# Recognition of the N-Terminal Helix of ADP-Ribosylation Factor by a Three-Helix Minibinder

The target is ADP-ribosylation factor, a small GTPase that helps direct membrane traffic in eukaryotic cells.

Target sequence: MFKAIYDFFFNYFKLFTGRDSRLLMLGLDGAGKTTLLYRLKIGEEISTVPTIGFNVESIKYKNVMMTVWDIGGQTKIRDLWKHYFYNTNGLVFLIDSNDRERLGEVKETMDYLRTHEELKKVPFLIMANKQDIKGCLSLEEIIEALELQNCKERKWYVQKLCAINGEGAYEGLEWLSKNM

The surface covered by the binder is largely greasy. The target's N-terminal helix offers an aromatic ridge that includes Phe8, Phe9, Tyr12, Phe13 and Phe16, with Ile5 and Tyr6 nearby. Beside it lies a more polar strand region around Asn55, Glu57 and Ser58. The binder is a 68-residue minibinder: a short N-terminal loop leads into helix 1, and helices 2 and 3 complete the fold.

Starting binder sequence: EPPKRMNMTPEEARRFAEAFVRLMESGGDFSEAEKQEFLQELREIAEAHGMPETADRFERDFYAALRQ

Here is the predicted structure of the unmutated complex.
């Protein structure tokens, strides 16, 4: 049965790849996760390789371990992500504000994350990246599409971000640190 | 005896996870070739870390998990 094989893989993956994360950064490919990590980790370079499943990185920011991964389109492997939900104190979700075509996939991913018991009381920081692009999704459009106005189970905030220049990154992370 | 830790690089972790995804695409009816491809990926990573015994243990545990 798939459960025994998934449990086998998760147990070894945890042993081989590291430790519980206090802050988890997620987002679809192209949302700007690597760019934001680079801006936060001044003087160090982060290497990430796009995959069909996910990318996994860990950095330390203000004594908080941040695990970064790229959420792929293969929904049947989403149970691999729960290894990183355990002991998560805050979640950062990056959105490409100029990618209207994948907003449905973002919604599906957000709904999945909102239903997980390990994330039940974990504050969600949604970072609306690429807000400098003309015609991008407004913060109101993102809130409505993700139905965040109905999200009563946890604290959430939508922060404008330009990952390239770092504008909004500190403000968003400061909100998250105060609400963890 | 618990399995030894390995500090996979992010790239190795992605390779390992991708190999698992490819295995699971068969829907649970794994050919011997599919199983060996998955096991070989971990063995290559483990050998790069000087841990061939860990790959041996992984393989035994993999087949034990399949019997459940």
């Amino acid at each position: 049965m798939f459960k025994a094989i998934y449990d086998f893989f998760f147990n070894y993956f945890k042993l081989f790849t590291g430790r519980d994360s206090r802050l988890l950064m997620l987002g679809l490919d192209g949302a700007g996760k690597t760019t934001l990590l680079y801006r936060l980790k001044i003087g160090e370079e982060i290497s990430t390789v796009p995959t069909i499943g996910f990318n996994v990185e860990s950095i330390k920011y203000k004594n908080v371990m941040m695990t970064v991964w790229d959420i792929g389109g293969q929904t049947k492997i989403r149970d691999l992500w729960k290894h990183y939900f355990y002991n998560t104190n805050g979640l950062v979700f990056l959105i490409d504000s100029n990618d209207r075509e994948r907003l449905g996939e973002v919604k599906e991913t957000m709904d999945y994350l909102r239903t997980h018991e390990e994330l039940k009381k974990v504050p969600f920081l949604i970072m609306a990246n690429k807000q400098d692009i003309k015609g991008c999704l407004s913060l109101e459009e993102i809130i409505e599409a993700l139905e965040l106005q109905n999200c009563k189970e946890r604290k959430w905030y939508v922060q404008k971000l330009c990952a390239i220049n770092g504008e909004g990154a500190y403000e968003g992370l400061e909100w998250l640190s105060k609400n963890m | 005896e618990p399995p030894k830790r390995m500090n996979m690089t992010p790239e190795e972790a992605r390779r390992f996870a991708e190999a698992f995804v490819r295995l699971m695409e068969s829907g649970g009816d794994f050919s011997e070739a599919e199983k060996q491809e998955f096991l070989q990926e971990l063995r290559e990573i483990a050998e790069a870390h000087g841990m061939p015994e860990t790959a041996d243990r992984f393989e035994r545990d993999f087949y034990a998990a399949l019997r459940q």

In the starting model, the binder's Phe20 sat among Ile5, Tyr6, Phe9 and Leu80 of the target, while its Phe58 met Phe8 and Tyr12. Every structure and ranking here is computed, a prediction model's opinion of the interface and not a laboratory measurement. Each variant was built on the template, the best design so far, and replaced it only if it ranked higher.

## 1. M6V, A13L and F20I

This variant, with one edit in the loop and two in helix 1, was a poorer predicted binder than the template, which stayed in place. Before the edits, the binder's Met6 touched Phe16 of the target, Ala13 touched Phe13, and Phe20 filled a greasy site. The variant's own contacts could not be read reliably. Isoleucine lacks the aromatic ring of Phe20, which may have contributed, but the three edits cannot be separated.

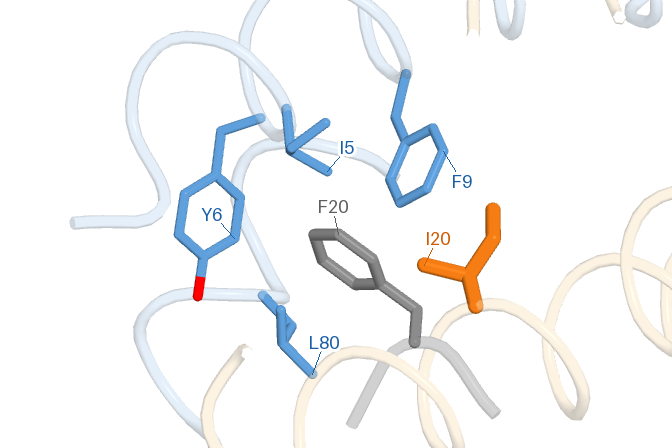
Close-up of F20I, with the old side chain in gray, the new one in orange, and target residues Ile5, Tyr6, Phe9 and Leu80 in blue. The close-ups each come from a single predicted structure, whose polar contacts are dashed; only those that persist from model to model count as bonds in the text.

## 2. R14S, A17M and E18R

With three edits along helix 1, this variant ranked higher than the template and replaced it. Arg14 had bonded to the target's Asn55; Ser14 instead hydrogen-bonded to Glu57 and to the backbone of Ser58. Ala17 had met only Phe13 and Phe54, whereas Met17 reached Phe9, Phe10, Phe13, Val56, Thr67 and Trp69. Residue 18, formerly in slight contact with Thr51 and Ile52, now formed a salt bridge with Glu57. The larger nonpolar side chain at 17 probably helped, but the binder also shifted on the target, so credit remains shared.

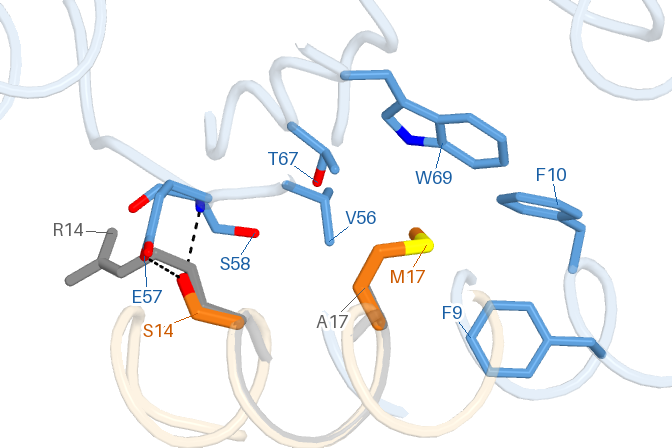
Close-up of R14S and A17M, the old binder laid onto the new pose, with target residues Phe9, Phe10, Val56, Glu57, Ser58, Thr67 and Trp69.

## 3. P10S and R18D

Both edits lay in helix 1, and together they were predicted to boost binding by a large margin; the variant became the template. Pro10 had touched Met65 of the target. Ser10 hydrogen-bonded to Glu45 and to the backbone of Lys60, a plausible gain because proline's side chain cannot form such bonds. Asp18 gave up the salt bridge to Glu57 and only grazed Pro50, Thr51 and Ile52, so its contacts do not explain the improvement. Elsewhere, the binder's Asn7 and the backbone of Met8 gained hydrogen bonds to Lys60.

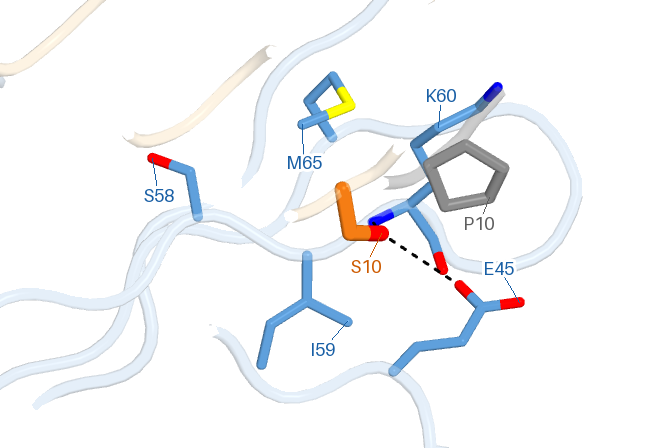
Close-up of P10S, with target residues Glu45, Ser58, Ile59, Lys60 and Met65.

## 4. R5I, S10L and F20M

The variant was predicted to bind far worse, and the template was kept. In that template, Arg5 lay against the target's Leu15, Ser10 was bonded to Glu45 and the Lys60 backbone, and Phe20 met Ile5, Tyr6 and Phe9. No dependable arrangement emerged for the replacements. Leucine cannot make the hydrogen bonds of Ser10, a likely cost, though the other two edits may matter as much.

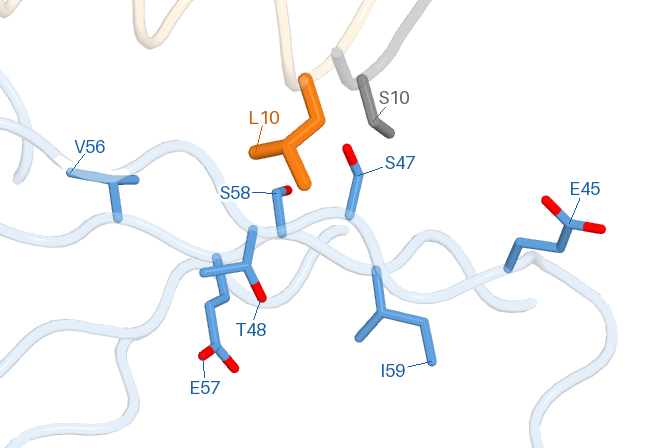
Close-up of S10L, with target residues Glu45, Ser47, Thr48, Val56, Glu57, Ser58 and Ile59.

## 5. S10P and F58P

Placing proline in helix 1 and again in helix 3 gave a variant that ranked far lower than the template, which was retained. The first edit restored the original residue at position 10, at the expense of the bonds to Glu45 and Lys60. The second removed a ring that touched Phe8, Tyr12 and Phe16 of the target. Proline commonly disrupts helices, so F58P may have disturbed helix 3 itself; the model was too uncertain to show this.

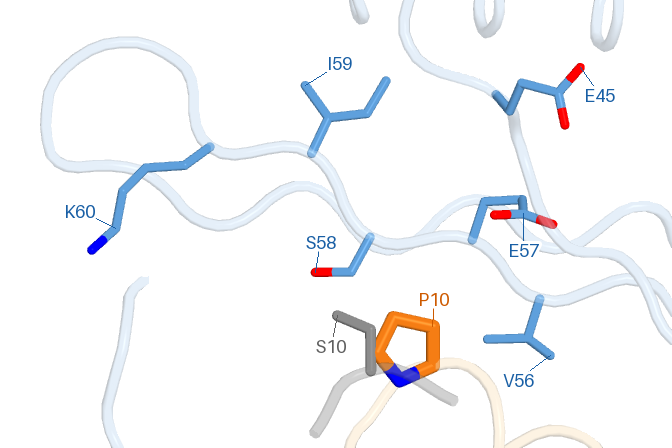
Close-up of S10P, with target residues Glu45, Val56, Glu57, Ser58, Ile59 and Lys60.

## 6. M6V, T9Q and F20S

This combination was a far poorer predicted binder, so the template did not change. Met6 had contacted the target's Phe16, and Thr9, also in the loop, had only brushed Lys60. Phe20 was the more deeply engaged residue, touching Ile5, Tyr6 and Phe9. Serine is small and polar, a poor match for those neighbors, which offers a reasonable but unisolated explanation. The new contacts were not predicted with confidence.

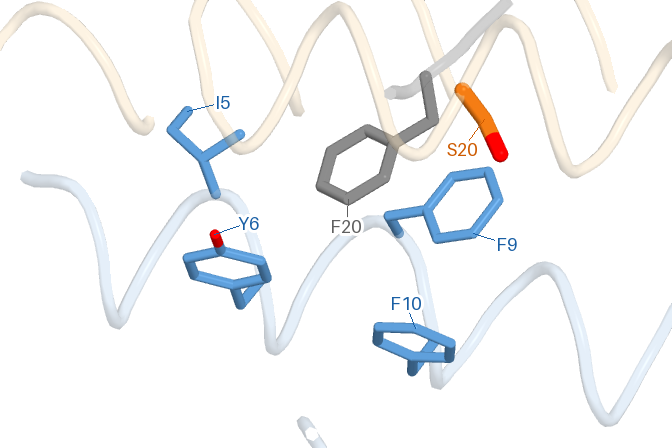
Close-up of F20S, the variant laid onto the earlier design's pose, with target residues Ile5, Tyr6, Phe9 and Phe10.

## 7. L42Y and L66V

One edit fell in helix 2 and the other in helix 3; the pair was predicted to diminish binding severely and was not carried forward. Leu42 had rested against the target's Phe16, and Leu66 against Ile5. Tyrosine is bulkier and more polar than leucine, while valine is shorter, so both greasy contacts may have fitted less well. With no trustworthy pose, neither edit can be singled out.

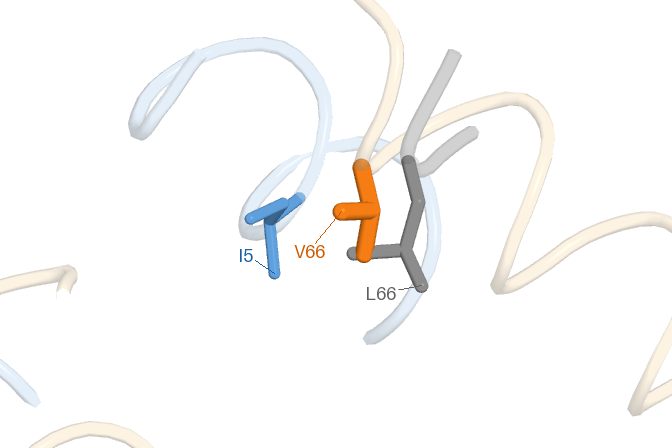
Close-up of L66V, with target residue Ile5.

## 8. S14A and F20Y

Changing these two helix 1 residues produced a variant that ranked far lower, and the template stood. Ser14 had hydrogen-bonded to the backbone of the target's Ser58, something alanine's side chain cannot do. Tyr20 kept an aromatic ring but added a hydroxyl group where Phe20 had met Ile5, Tyr6 and Phe9. Loss of the serine bond is one likely contributor. The variant's interface remained unresolved.

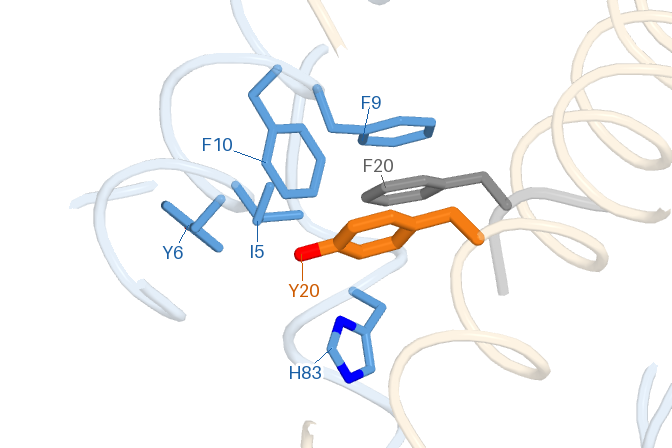
Close-up of F20Y, with target residues Ile5, Tyr6, Phe9, Phe10 and His83.

## 9. N7T and T54Y

The variant, edited in the loop and in helix 3, was predicted to bind much worse than the template, which continued unchanged. Asn7 had shared a backbone-to-backbone hydrogen bond with the target's Phe16 and made another bond to Lys60. Thr54 had touched Phe16 as well. Tyrosine is far larger than threonine, so crowding near Phe16 is possible, but the uncertain model neither confirms this nor separates the edits.

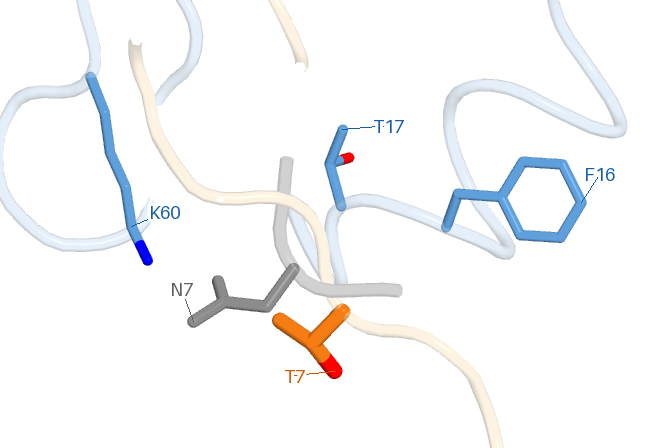
Close-up of N7T, with target residues Phe16, Thr17 and Lys60.

## 10. M24L and L66W

Here a helix 1 edit was joined to one in helix 3, and the result was a far poorer predicted binder; neither was kept. Met24 had touched Phe2, Ile5, Tyr6 and His83 of the target, and Leu66 had met Ile5. All the residues involved are largely nonpolar, so size is the likelier problem: leucine is shorter than methionine, and tryptophan much bulkier than leucine. The replacement contacts could not be established.

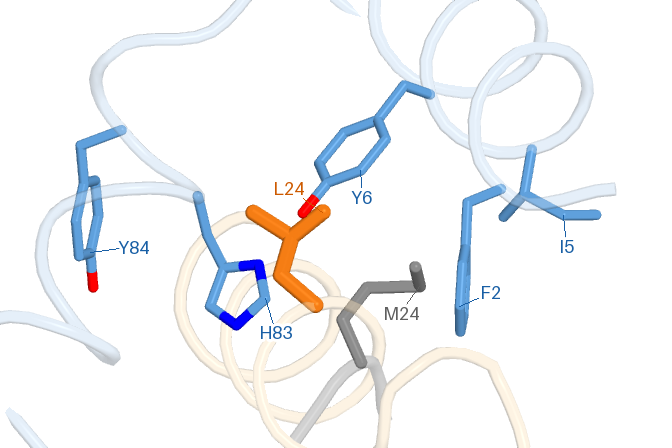
Close-up of M24L, the variant laid onto the earlier design's pose, with target residues Phe2, Ile5, Tyr6, His83 and Tyr84.

## 11. F16I and F58W

Edits in helices 1 and 3 left this variant ranked far below the template, which was retained. The binder's Phe16 had met Phe9, Phe13 and Phe16 of the target, while Phe58 had engaged Phe8, Tyr12 and Phe16. Isoleucine is shorter than phenylalanine and tryptophan is larger, so a poorer fit against the aromatic ridge may be involved. The prediction gave no firm pose from which to judge either change.

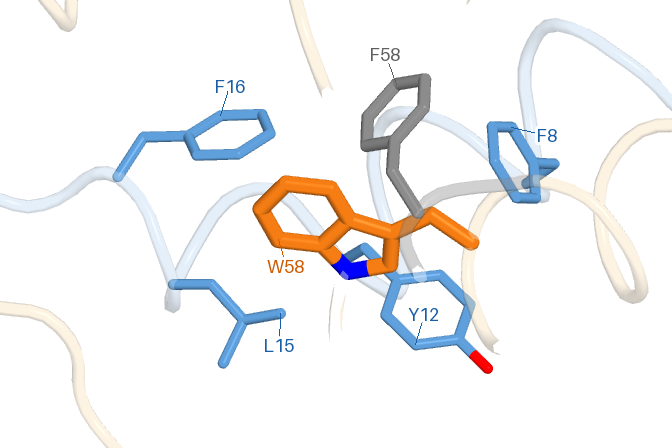
Close-up of F58W, with target residues Phe8, Tyr12, Leu15 and Phe16.

## 12. D18K and E25P

This helix 1 pair was predicted to bind far worse, leaving the template as before. Asp18 had made only slight contact with Pro50, Thr51 and Ile52 of the target, so its contacts say little about the effect of lysine. Glu25 was better placed, touching Leu80 and hydrogen-bonding to His83. Proline removes that bond and tends to break helices, making E25P a plausible source of damage, though the edits were not tested apart.

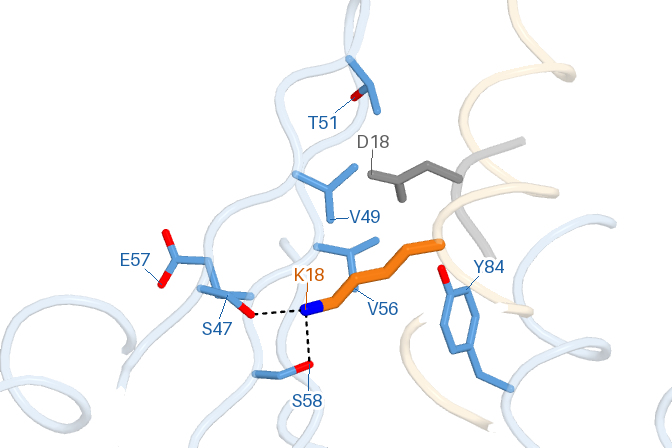
Close-up of D18K, with target residues Ser47, Val49, Thr51, Val56, Glu57, Ser58 and Tyr84.

## 13. G28M and F58R

With one loop edit and one in helix 3, the variant ranked far lower and was set aside. Gly28 had scarcely met Met1 and Phe2 of the target. Phe58, in contrast, lay against Phe8, Tyr12 and Phe16. Arginine would bring a positive charge to that largely greasy site, a likely penalty, although G28M could also have contributed. No reliable new contacts were available.

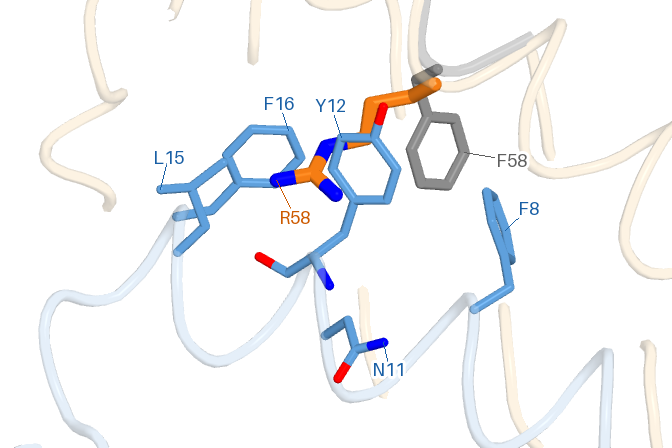
Close-up of F58R, the variant laid onto the earlier design's pose, with target residues Phe8, Asn11, Tyr12, Leu15 and Phe16.

## 14. F58I and L66D

Two helix 3 edits made this a far poorer predicted binder, and the template was unchanged. Phe58 had met Phe8, Tyr12 and Phe16 of the target; isoleucine is nonpolar but has no ring. Leu66 had touched Ile5, where aspartate would introduce a negative charge beside a greasy side chain. That mismatch probably hurt, but its share is unknown, and the final placement of both residues was unclear.

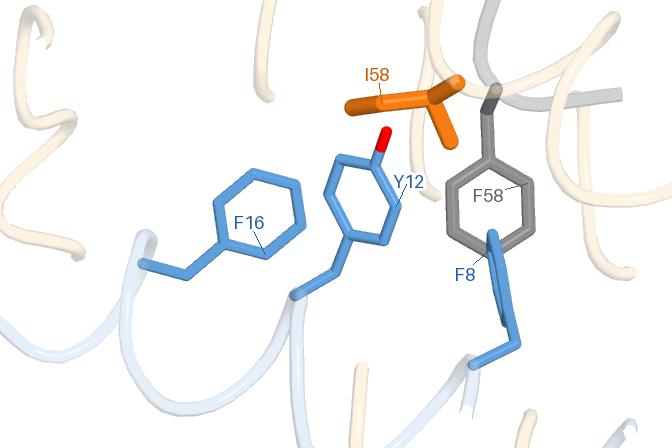
Close-up of F58I, with target residues Phe8, Tyr12 and Phe16.

## 15. M8I and F16M

The variant, with one edit in the loop and one in helix 1, was predicted to bind better than the template and took its place. Ile8 preserved the contacts of Met8 with Phe16 and Thr17 and its backbone bonds to Phe16 and Lys60. Met16 kept the target's Phe9, Phe13 and Phe16 and added Tyr12, showing that a long nonpolar side chain can serve here. Arg5 also gained a salt bridge with Asp20 and a bond to the Gly18 backbone. Some contacts were lost, including Phe58 with Phe16, and the two edits' effects remain entangled.

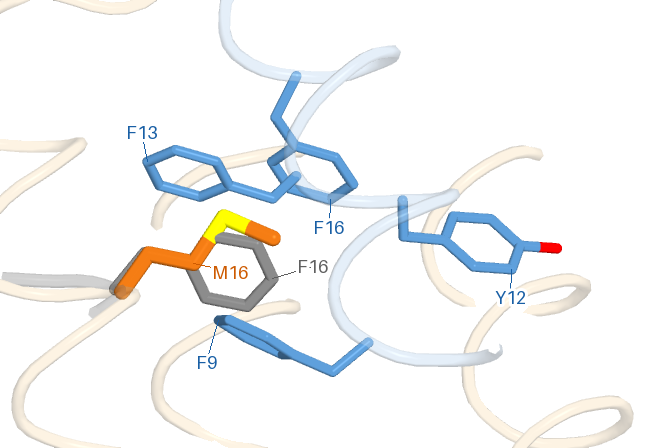
Close-up of F16M, with target residues Phe9, Tyr12, Phe13 and Phe16.

## 16. N7Q, S10L and V21F

This variant was predicted to bind far worse than the template, which was kept. Its contacts could be read. Gln7 lost the hydrogen bonds of Asn7 to Arg19 and Lys60 on the target. Leu10 touched Glu45, Ser47, Ser58, Ile59 and Met65 but lost Ser10's bonds to Glu45 and the Lys60 backbone. Phe21 still met His83 and Tyr84, as Val21 had. The binder's Arg5 also lost its salt bridge with Asp20. Lost polar contacts probably outweighed the added greasy ones.

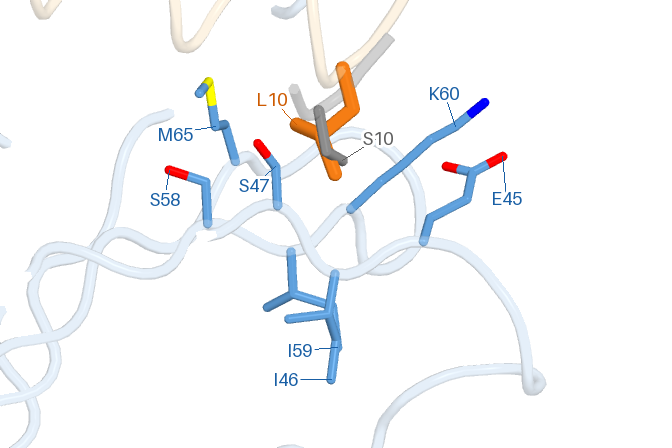
Close-up of S10L, with target residues Glu45, Ile46, Ser47, Ser58, Ile59, Lys60 and Met65.

## The final design

The best predicted binder was the variant carrying M8I and F16M on top of the earlier accepted edits. It differed from the start by M8I, P10S, R14S, F16M, A17M and E18D, and ranked far higher.

Final binder sequence: EPPKRMNITSEEASRMMDAFVRLMESGGDFSEAEKQEFLQELREIAEAHGMPETADRFERDFYAALRQ

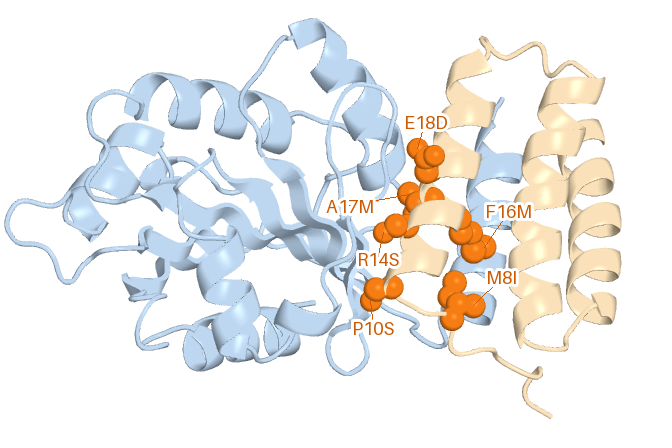
The whole final complex, with the target in pale blue, the binder in pale orange, and the side chains that differ from the start as orange spheres.

## What this target wants from a binder

The predictions favor a nonpolar core facing the target's N-terminal helix. Phe20 and Phe58 are its steadiest features: every variant that replaced either ranked lower, although always alongside other edits. Leu66 shows the same pattern beside Ile5, with smaller, larger and charged replacements all in losing combinations. Long methionines at 16 and 17 suit the aromatic ridge, and Met24 is worth keeping.

At the polar edge, the predictions favor small side chains that can hydrogen-bond: Ser10 toward Glu45 and Lys60, and Ser14 toward Ser58. Leucine at 10 appeared in two far poorer variants. Asn7 and Arg5 appear useful near Arg19, Lys60 and Asp20. Asp18 belongs to the best design, but its contacts do not reveal why.

What to avoid, on this evidence, is charge or added polarity in the greasy core, proline inside the helices at 25 or 58, and exchanging the polar contacts at 7 and 10 for bulk. Because edits were tested in groups, these remain leanings, best checked one substitution at a time.